# Fitting an antibody to a helix end on an XRE family regulator

How does an antibody grip a surface where charge, exposed backbone and hydrocarbon sit side by side? That is the problem posed by this site on an XRE family transcriptional regulator from Bacillales. A helix rich in basic and polar side chains ends in a short loop, close to a cluster of hydrophobic residues.

Target sequence: MVRAKLRMLRKQRGITQTFISGKLGFKHPSGYSNIENGRNGLSLEHAKIISDILGVPLEELTEDAKETFLSA

Starting antibody Fv: VH: QVQLQQSGAELVRPGTSVKISCKASGYTFTLFGIGWVKQRPGHGLEWIGDIFPAKGITNYNEKFKGKATLTADTSSSTAYMQLSSLTSEDSAVYFCATLQGEFIYWGQGTTLTVSS VL: DIQMTQSSSSFSVSLGDRTTITCKASEDIENLLAWFQQKPGNAPRLLISGASSLQTGVPSRFSGSGSGKDYTLSITSLQTEDVATYYCQQDLSDFYTFGGGTKLEIK

Residues are numbered sequentially along each chain, not by an antibody convention. Every structure here is computed rather than measured, as is every gain, loss or unchanged result. Each variant is built on the best design so far, called the current lead, and compared with it. At first, the lead is the starting Fv.

## CDR-H2 and CDR-L3

Q: Heavy-chain F52, in CDR-H2, lies against target R13, I15 and L54. If we introduce F52M, should we expect the binder to improve?

A: No, expect a steep decline, with no reliable binding pose. Methionine is hydrophobic too, but its flexible chain probably cannot replace a broad, rigid ring on this patch.

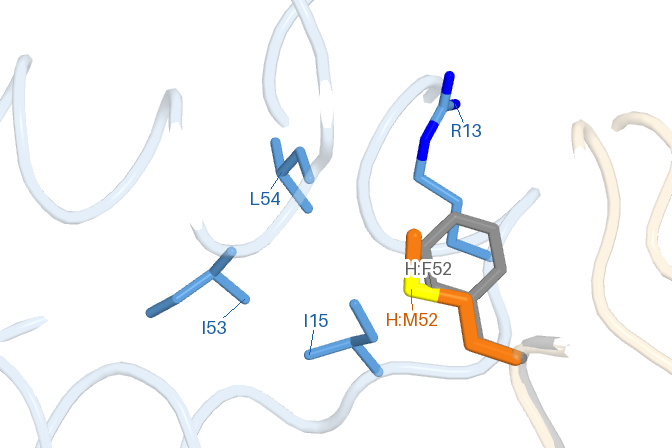
Heavy-chain F52M near target R13, I15, I53 and L54, with the old side chain gray, the new one orange and the target's residues blue. These views use one predicted model apiece and draw its polar contacts as dashes; the text goes by what most predictions agree on, which may be fewer bonds.

Q: Heavy-chain I51 grazes target R13, and heavy-chain Q100 grazes target Q12. Light-chain D94, in CDR-L3, rests on target T16 and Q17 and hydrogen-bonds to the backbone of Q17 and T18 and the side chain of T18. Is binding gained or reduced with heavy-chain I51A and Q100E plus light-chain D94H?

A: Predicted binding is greatly reduced, and the arrangement of the complex becomes uncertain. Losing the aspartate's hydrogen bonds is a plausible cause, though the other substitutions may share the blame.

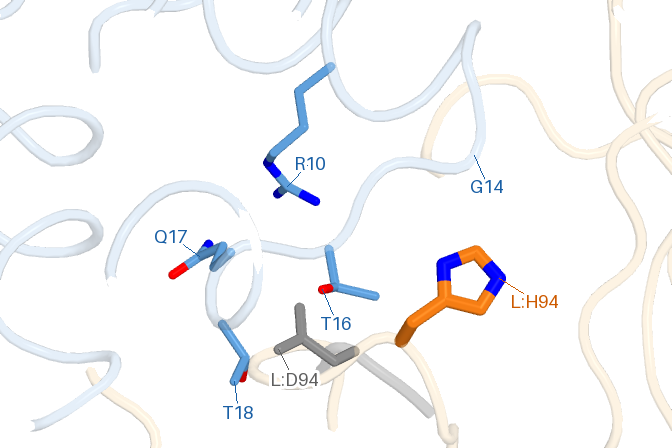
Light-chain D94H near target R10, G14, T16, Q17 and T18.

Q: Is heavy-chain F52A, which removes the ring lying on target R13, I15 and L54, a gain-of-affinity substitution?

A: No, predicted affinity falls sharply, and no dependable pose emerges. Together with the methionine result, this suggests that the patch needs both the size and the shape of the ring.

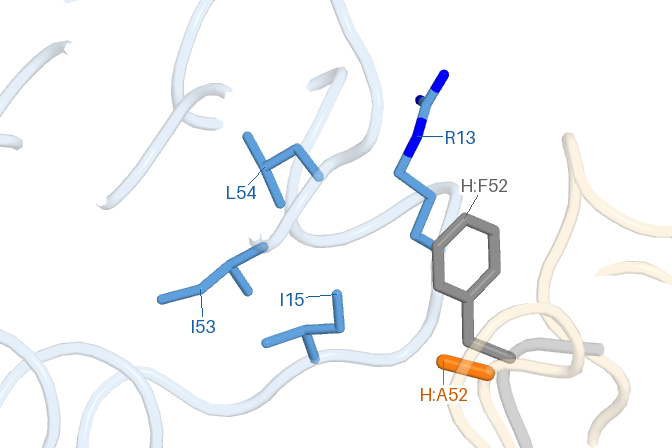
Heavy-chain F52A near target R13, I15, I53 and L54.

Q: Light-chain D94 sits on target T16 and Q17, hydrogen-bonding to Q17 and T18. Does the D94M variant enhance binding?

A: No, it reduces computed binding. Methionine still leans on target T16, but the hydrogen bonds are gone. The start of a helix exposes backbone NH groups, which likely suit a carboxylate better than a thioether.

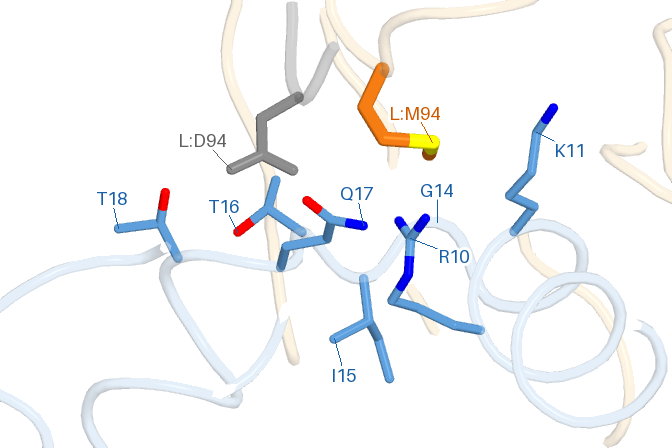
Light-chain D94M near target residues including T16, Q17 and T18.

## Around target K11 and Q12

Q: Heavy-chain F32, in CDR-H1, presses against target Q12. Should we expect improvement from F32I?

A: No, expect a large decline. The antibody can no longer be placed with confidence, perhaps because branched isoleucine lacks a flat face for the glutamine to lie on.

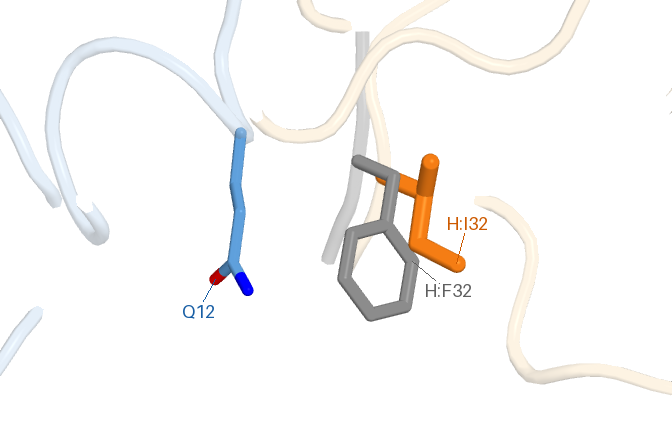
Heavy-chain F32I beside target Q12, with the variant overlaid on the earlier design's pose.

Q: Heavy-chain G33 shares a backbone-to-backbone hydrogen bond with target Q12. Light-chain D91 holds target K11 through a salt bridge and a hydrogen bond from its own backbone. If we introduce heavy-chain G33L and light-chain D91Y, should the binder improve?

A: No, the prediction is far worse and gives no trustworthy pose. Leucine may crowd the close approach of the backbones, while tyrosine gives up the charge facing the lysine. The two effects cannot be separated here.

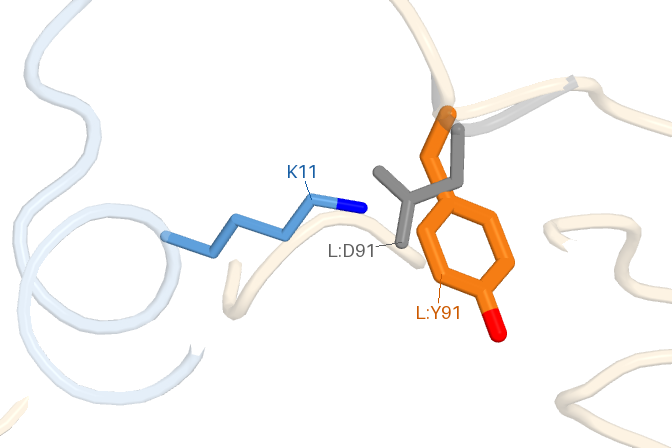
Light-chain D91Y beside target K11, overlaid on the earlier design's pose.

Q: Heavy-chain L99, in CDR-H3, contacts target Q12, while light-chain E30 and S53 have no lasting contact with the target. Is binding gained or reduced with heavy-chain L99G plus light-chain E30L and S53T?

A: Reduced, by prediction. Heavy-chain G99 and light-chain T53 make no steady contact, and light-chain L30 only brushes target V2 and N37. Elsewhere, the backbones of heavy-chain G101 and light-chain L92 hydrogen-bond to target K11 and Q17 respectively, and light-chain L32 settles against target R7. The lost leucine packing may outweigh these additions, but it is not tested alone.

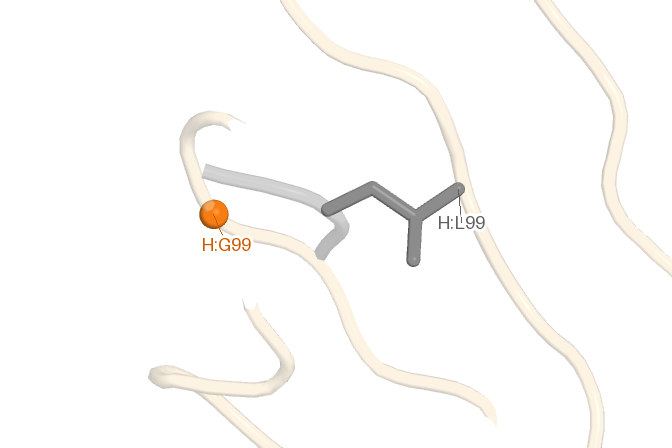
Heavy-chain L99G, with the old binder overlaid on the new pose.

## The hydrophobic patch and the basic helix

Q: Heavy-chain I57, in CDR-H2, nestles against target I15 and F19. Light-chain L32 skims target R7 and K11, and light-chain Y96 skims that same lysine. Do heavy-chain I57E and light-chain L32R and Y96K together raise affinity?

A: No, expected affinity drops steeply, leaving no credible pose. A charge on the hydrophobic patch could be responsible, as could the new positive charges facing a basic helix.

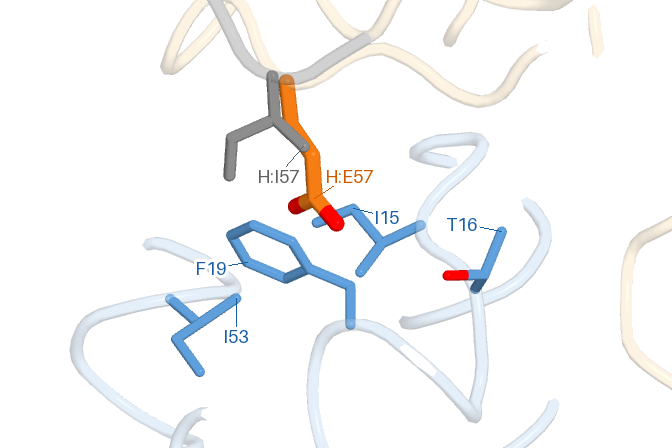
Heavy-chain I57E near target I15, T16, F19 and I53, overlaid on the earlier design's pose.

Q: Light-chain D91 engages target K11 with both side chain and backbone. Does the D91S variant enhance binding?

A: No, modelled binding weakens. The backbone hydrogen bond survives, but the salt bridge goes, as does the contact between heavy-chain D50 and target G14. This single substitution suggests that the negative charge itself matters.

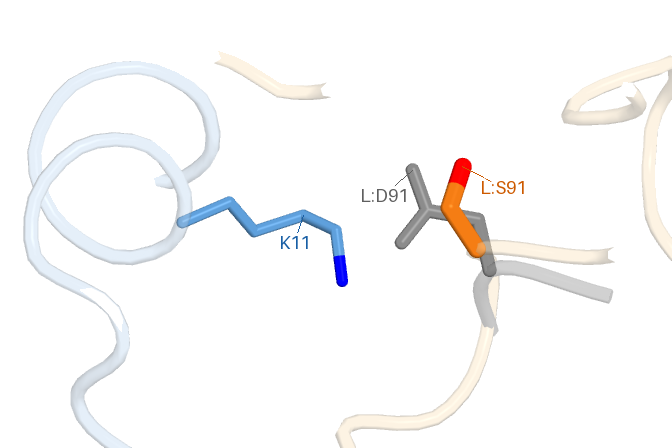
Light-chain D91S beside target K11.

Q: Heavy-chain I57 covers target I15 and F19, and light-chain Y96 just reaches target K11. How does pairing I57D with Y96W affect recognition?

A: Recognition is predicted to suffer, and the pose is uncertain. Burying a carboxylate against hydrocarbon is the likely cost, although the larger tryptophan may contribute.

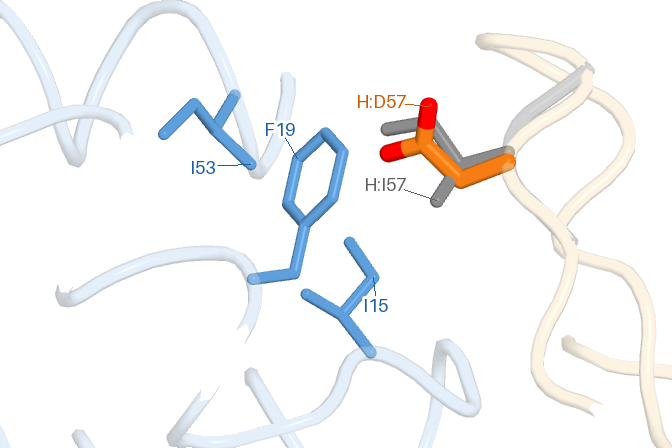
Heavy-chain I57D near target I15, F19 and I53, overlaid on the earlier design's pose.

Q: If we introduce only heavy-chain I57G, removing the side chain that meets target I15 and F19, should we expect improvement?

A: No, expect a severe decline, again without a reliable pose. No charge is added this time, so the isoleucine's packing seems valuable in itself. Glycine may also loosen the loop.

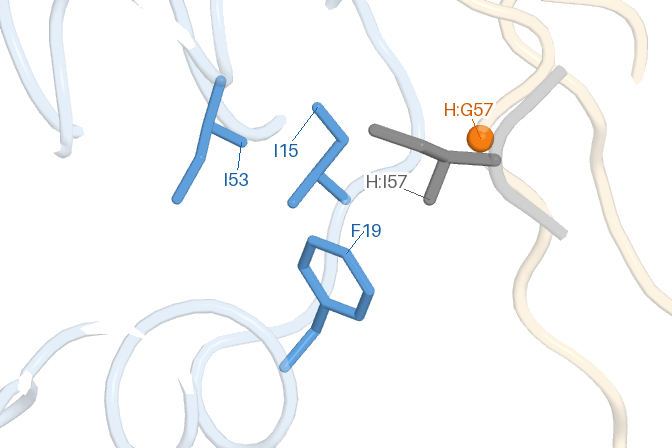
Heavy-chain I57G near target I15, F19 and I53, overlaid on the earlier design's pose.

## The helix end and its adjoining loop

Q: Heavy-chain F32 and L99 both rest on target Q12, while light-chain E30 has no steady partner on the target. Is binding gained or reduced with heavy-chain F32Y and L99D plus light-chain E30M?

A: Computed binding is much reduced, with no pose firm enough to interpret. The added hydroxyl or carboxylate may be costly to bury near the glutamine, but neither is isolated.

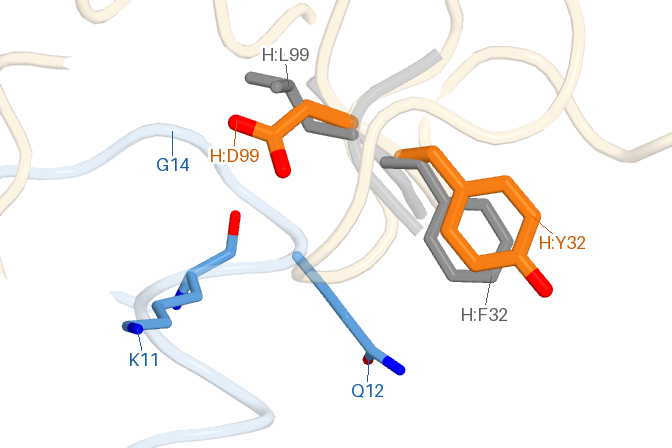
Heavy-chain L99D and F32Y near target K11, Q12 and G14, overlaid on the earlier design's pose.

Q: Heavy-chain L31, in CDR-H1, lightly touches target Q12 and R13, heavy-chain L99 lies on target Q12, and light-chain S93 makes no lasting contact. What do heavy-chain L31R and L99N plus light-chain S93T do to affinity?

A: Predicted affinity is essentially unchanged, so the starting Fv remains the current lead. Heavy-chain R31 keeps the same faint contacts, and light-chain T93 adds none. Heavy-chain N99 exchanges packing for a hydrogen bond to the backbone of target K11, possibly an even trade.

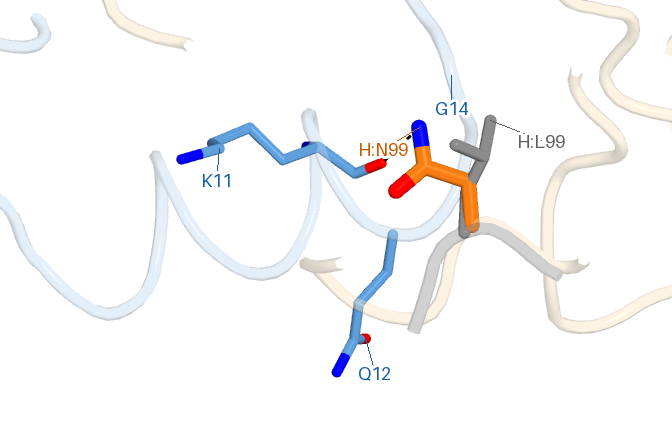
Heavy-chain L99N near target K11, Q12 and G14.

Q: Heavy-chain N59, in CDR-H2, sits against target T16. Does the N59R variant enhance binding?

A: No, it lowers predicted binding. Arginine contacts target G14 and T16 and hydrogen-bonds to the backbone of G14, while the backbone of heavy-chain L31 gains a hydrogen bond to target R13. These added contacts do not explain the decline. Confining a long, charged side chain may cost more than it returns.

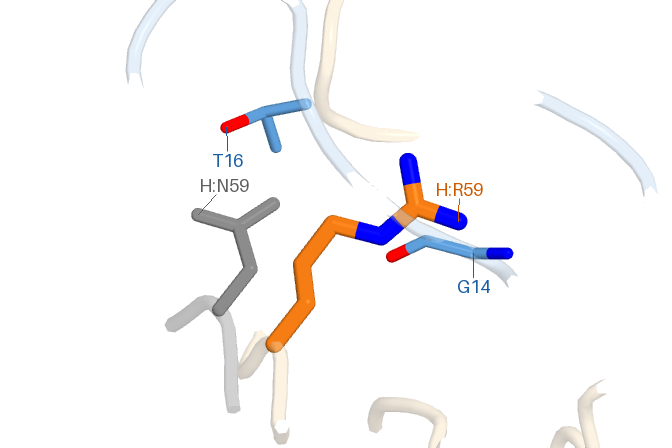
Heavy-chain N59R near target G14 and T16.

Q: Heavy-chain L31 only grazes target Q12 and R13. What happens to recognition with L31I?

A: Recognition is predicted to suffer badly, and no convincing pose remains. Such slight contacts cannot account for this. Since arginine appears tolerated here, isoleucine's branching next to the backbone may be disturbing CDR-H1.

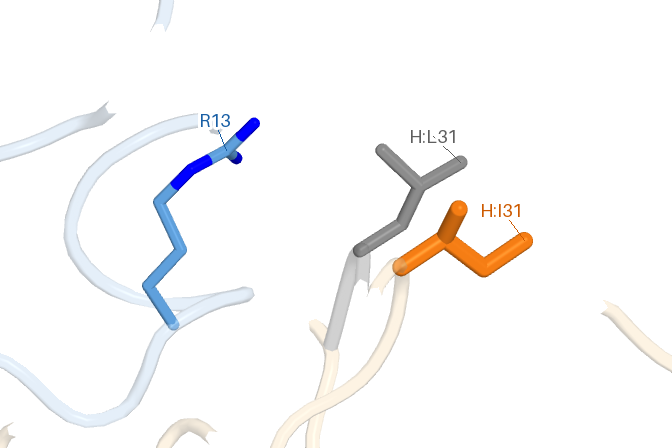
Heavy-chain L31I beside target R13, overlaid on the earlier design's pose.

Q: Light-chain L32, in CDR-L1, brushes target R7 and K11. If we introduce L32D, should we expect the binder to improve?

A: Yes, improvement is expected, and this variant becomes the current lead. The aspartate makes only glancing contact with target K11, with no salt bridge. Longer-range attraction to the basic helix is a reasonable explanation.

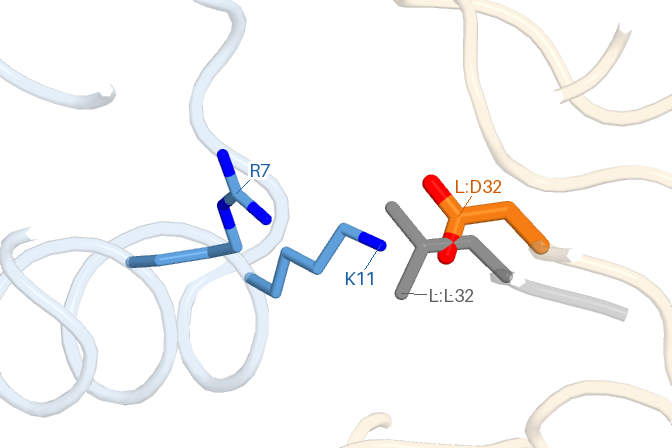
Light-chain L32D near target R7 and K11.

Q: In the current lead, heavy-chain L31 skims target Q12 and R13, and heavy-chain E102, in CDR-H3, has no steady target contact. Is binding gained or reduced with L31R and E102G?

A: Predicted binding is gained, and both substitutions join light-chain L32D in the current lead. Contacts at the two positions stay as they were. Light-chain D94, however, forms salt bridges with target R10 and K11, giving up its packing on target Q17 and its hydrogen bonds to T18. Heavy-chain L31R also appears in the earlier neutral variant, so E102G may help by relaxing its loop, but the differing backgrounds leave the credit open.

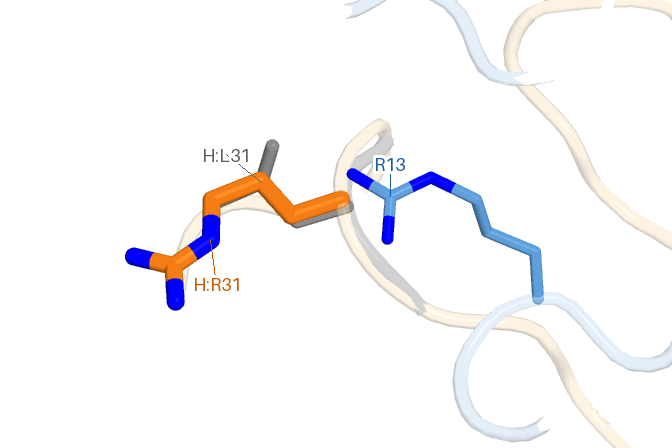
Heavy-chain L31R beside target R13.

Q: Heavy-chain D50, in CDR-H2, lies against target G14, heavy-chain L99 rests on target Q12, and heavy-chain I34, in CDR-H1, makes no lasting contact. Are I34M, D50W and L99N together a gain-of-affinity combination?

A: Yes, predicted affinity improves, and all three are kept. Heavy-chain W50 and N99 pack against the same partners as their predecessors, and M34 still has no steady one. Light-chain D94 leaves its salt bridges and regains its contacts with target Q17 and T18. Tryptophan may cover the exposed backbone of target G14 better than aspartate does, though no variant tests this alone.

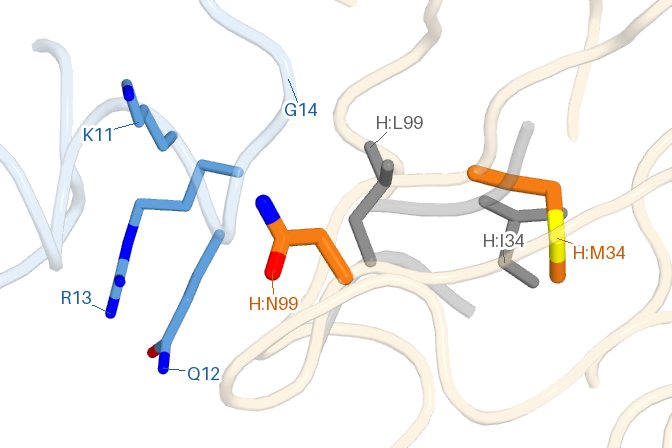
Heavy-chain L99N and I34M near target K11, Q12, R13 and G14.

## The whole interface

This last variant is the best overall, and its predicted binding is far better than that of the starting Fv. It carries heavy-chain L31R, I34M, D50W, L99N and E102G, together with light-chain L32D.

Final design: VH: QVQLQQSGAELVRPGTSVKISCKASGYTFTRFGMGWVKQRPGHGLEWIGWIFPAKGITNYNEKFKGKATLTADTSSSTAYMQLSSLTSEDSAVYFCATNQGGFIYWGQGTTLTVSS VL: DIQMTQSSSSFSVSLGDRTTITCKASEDIENDLAWFQQKPGNAPRLLISGASSLQTGVPSRFSGSGSGKDYTLSITSLQTEDVATYYCQQDLSDFYTFGGGTKLEIK

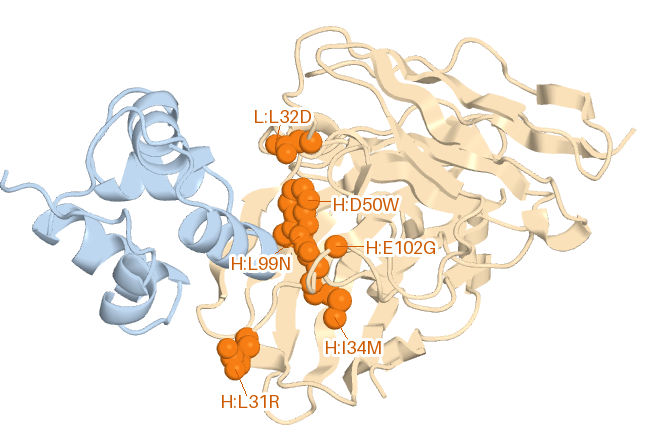
The final complex, with the target pale blue, the binder pale orange and the side chains that differ from the start shown as orange spheres.

What, then, does this target want? On its hydrophobic patch, the predictions favor an aromatic ring at heavy-chain 52, against target R13, I15 and L54, and a substantial nonpolar side chain at heavy-chain 57, against target F19. Nearby, heavy-chain K55 forms a salt bridge with target D52.

At the helix end, they favor heavy-chain F32 against target Q12, with heavy-chain G33 retained for the hydrogen bond between backbones. Leucine or asparagine fits at heavy-chain 99, and tryptophan at heavy-chain 50 is supported as part of a combination. Heavy-chain N59 and light-chain F95 rest on target T16.

From the light chain, the predictions favor acids: D91 paired with target K11, D94 hydrogen-bonding to target Q17 and T18, and D32 near the basic helix.

They argue against shrinking or charging the residues on the hydrophobic patch, removing those light-chain acids, or placing isoleucine at heavy-chain 31 or arginine at heavy-chain 59. Charge has to be judged position by position, since the final design tolerates heavy-chain R31 close to target R13. Extra contacts alone are no assurance of better predicted binding.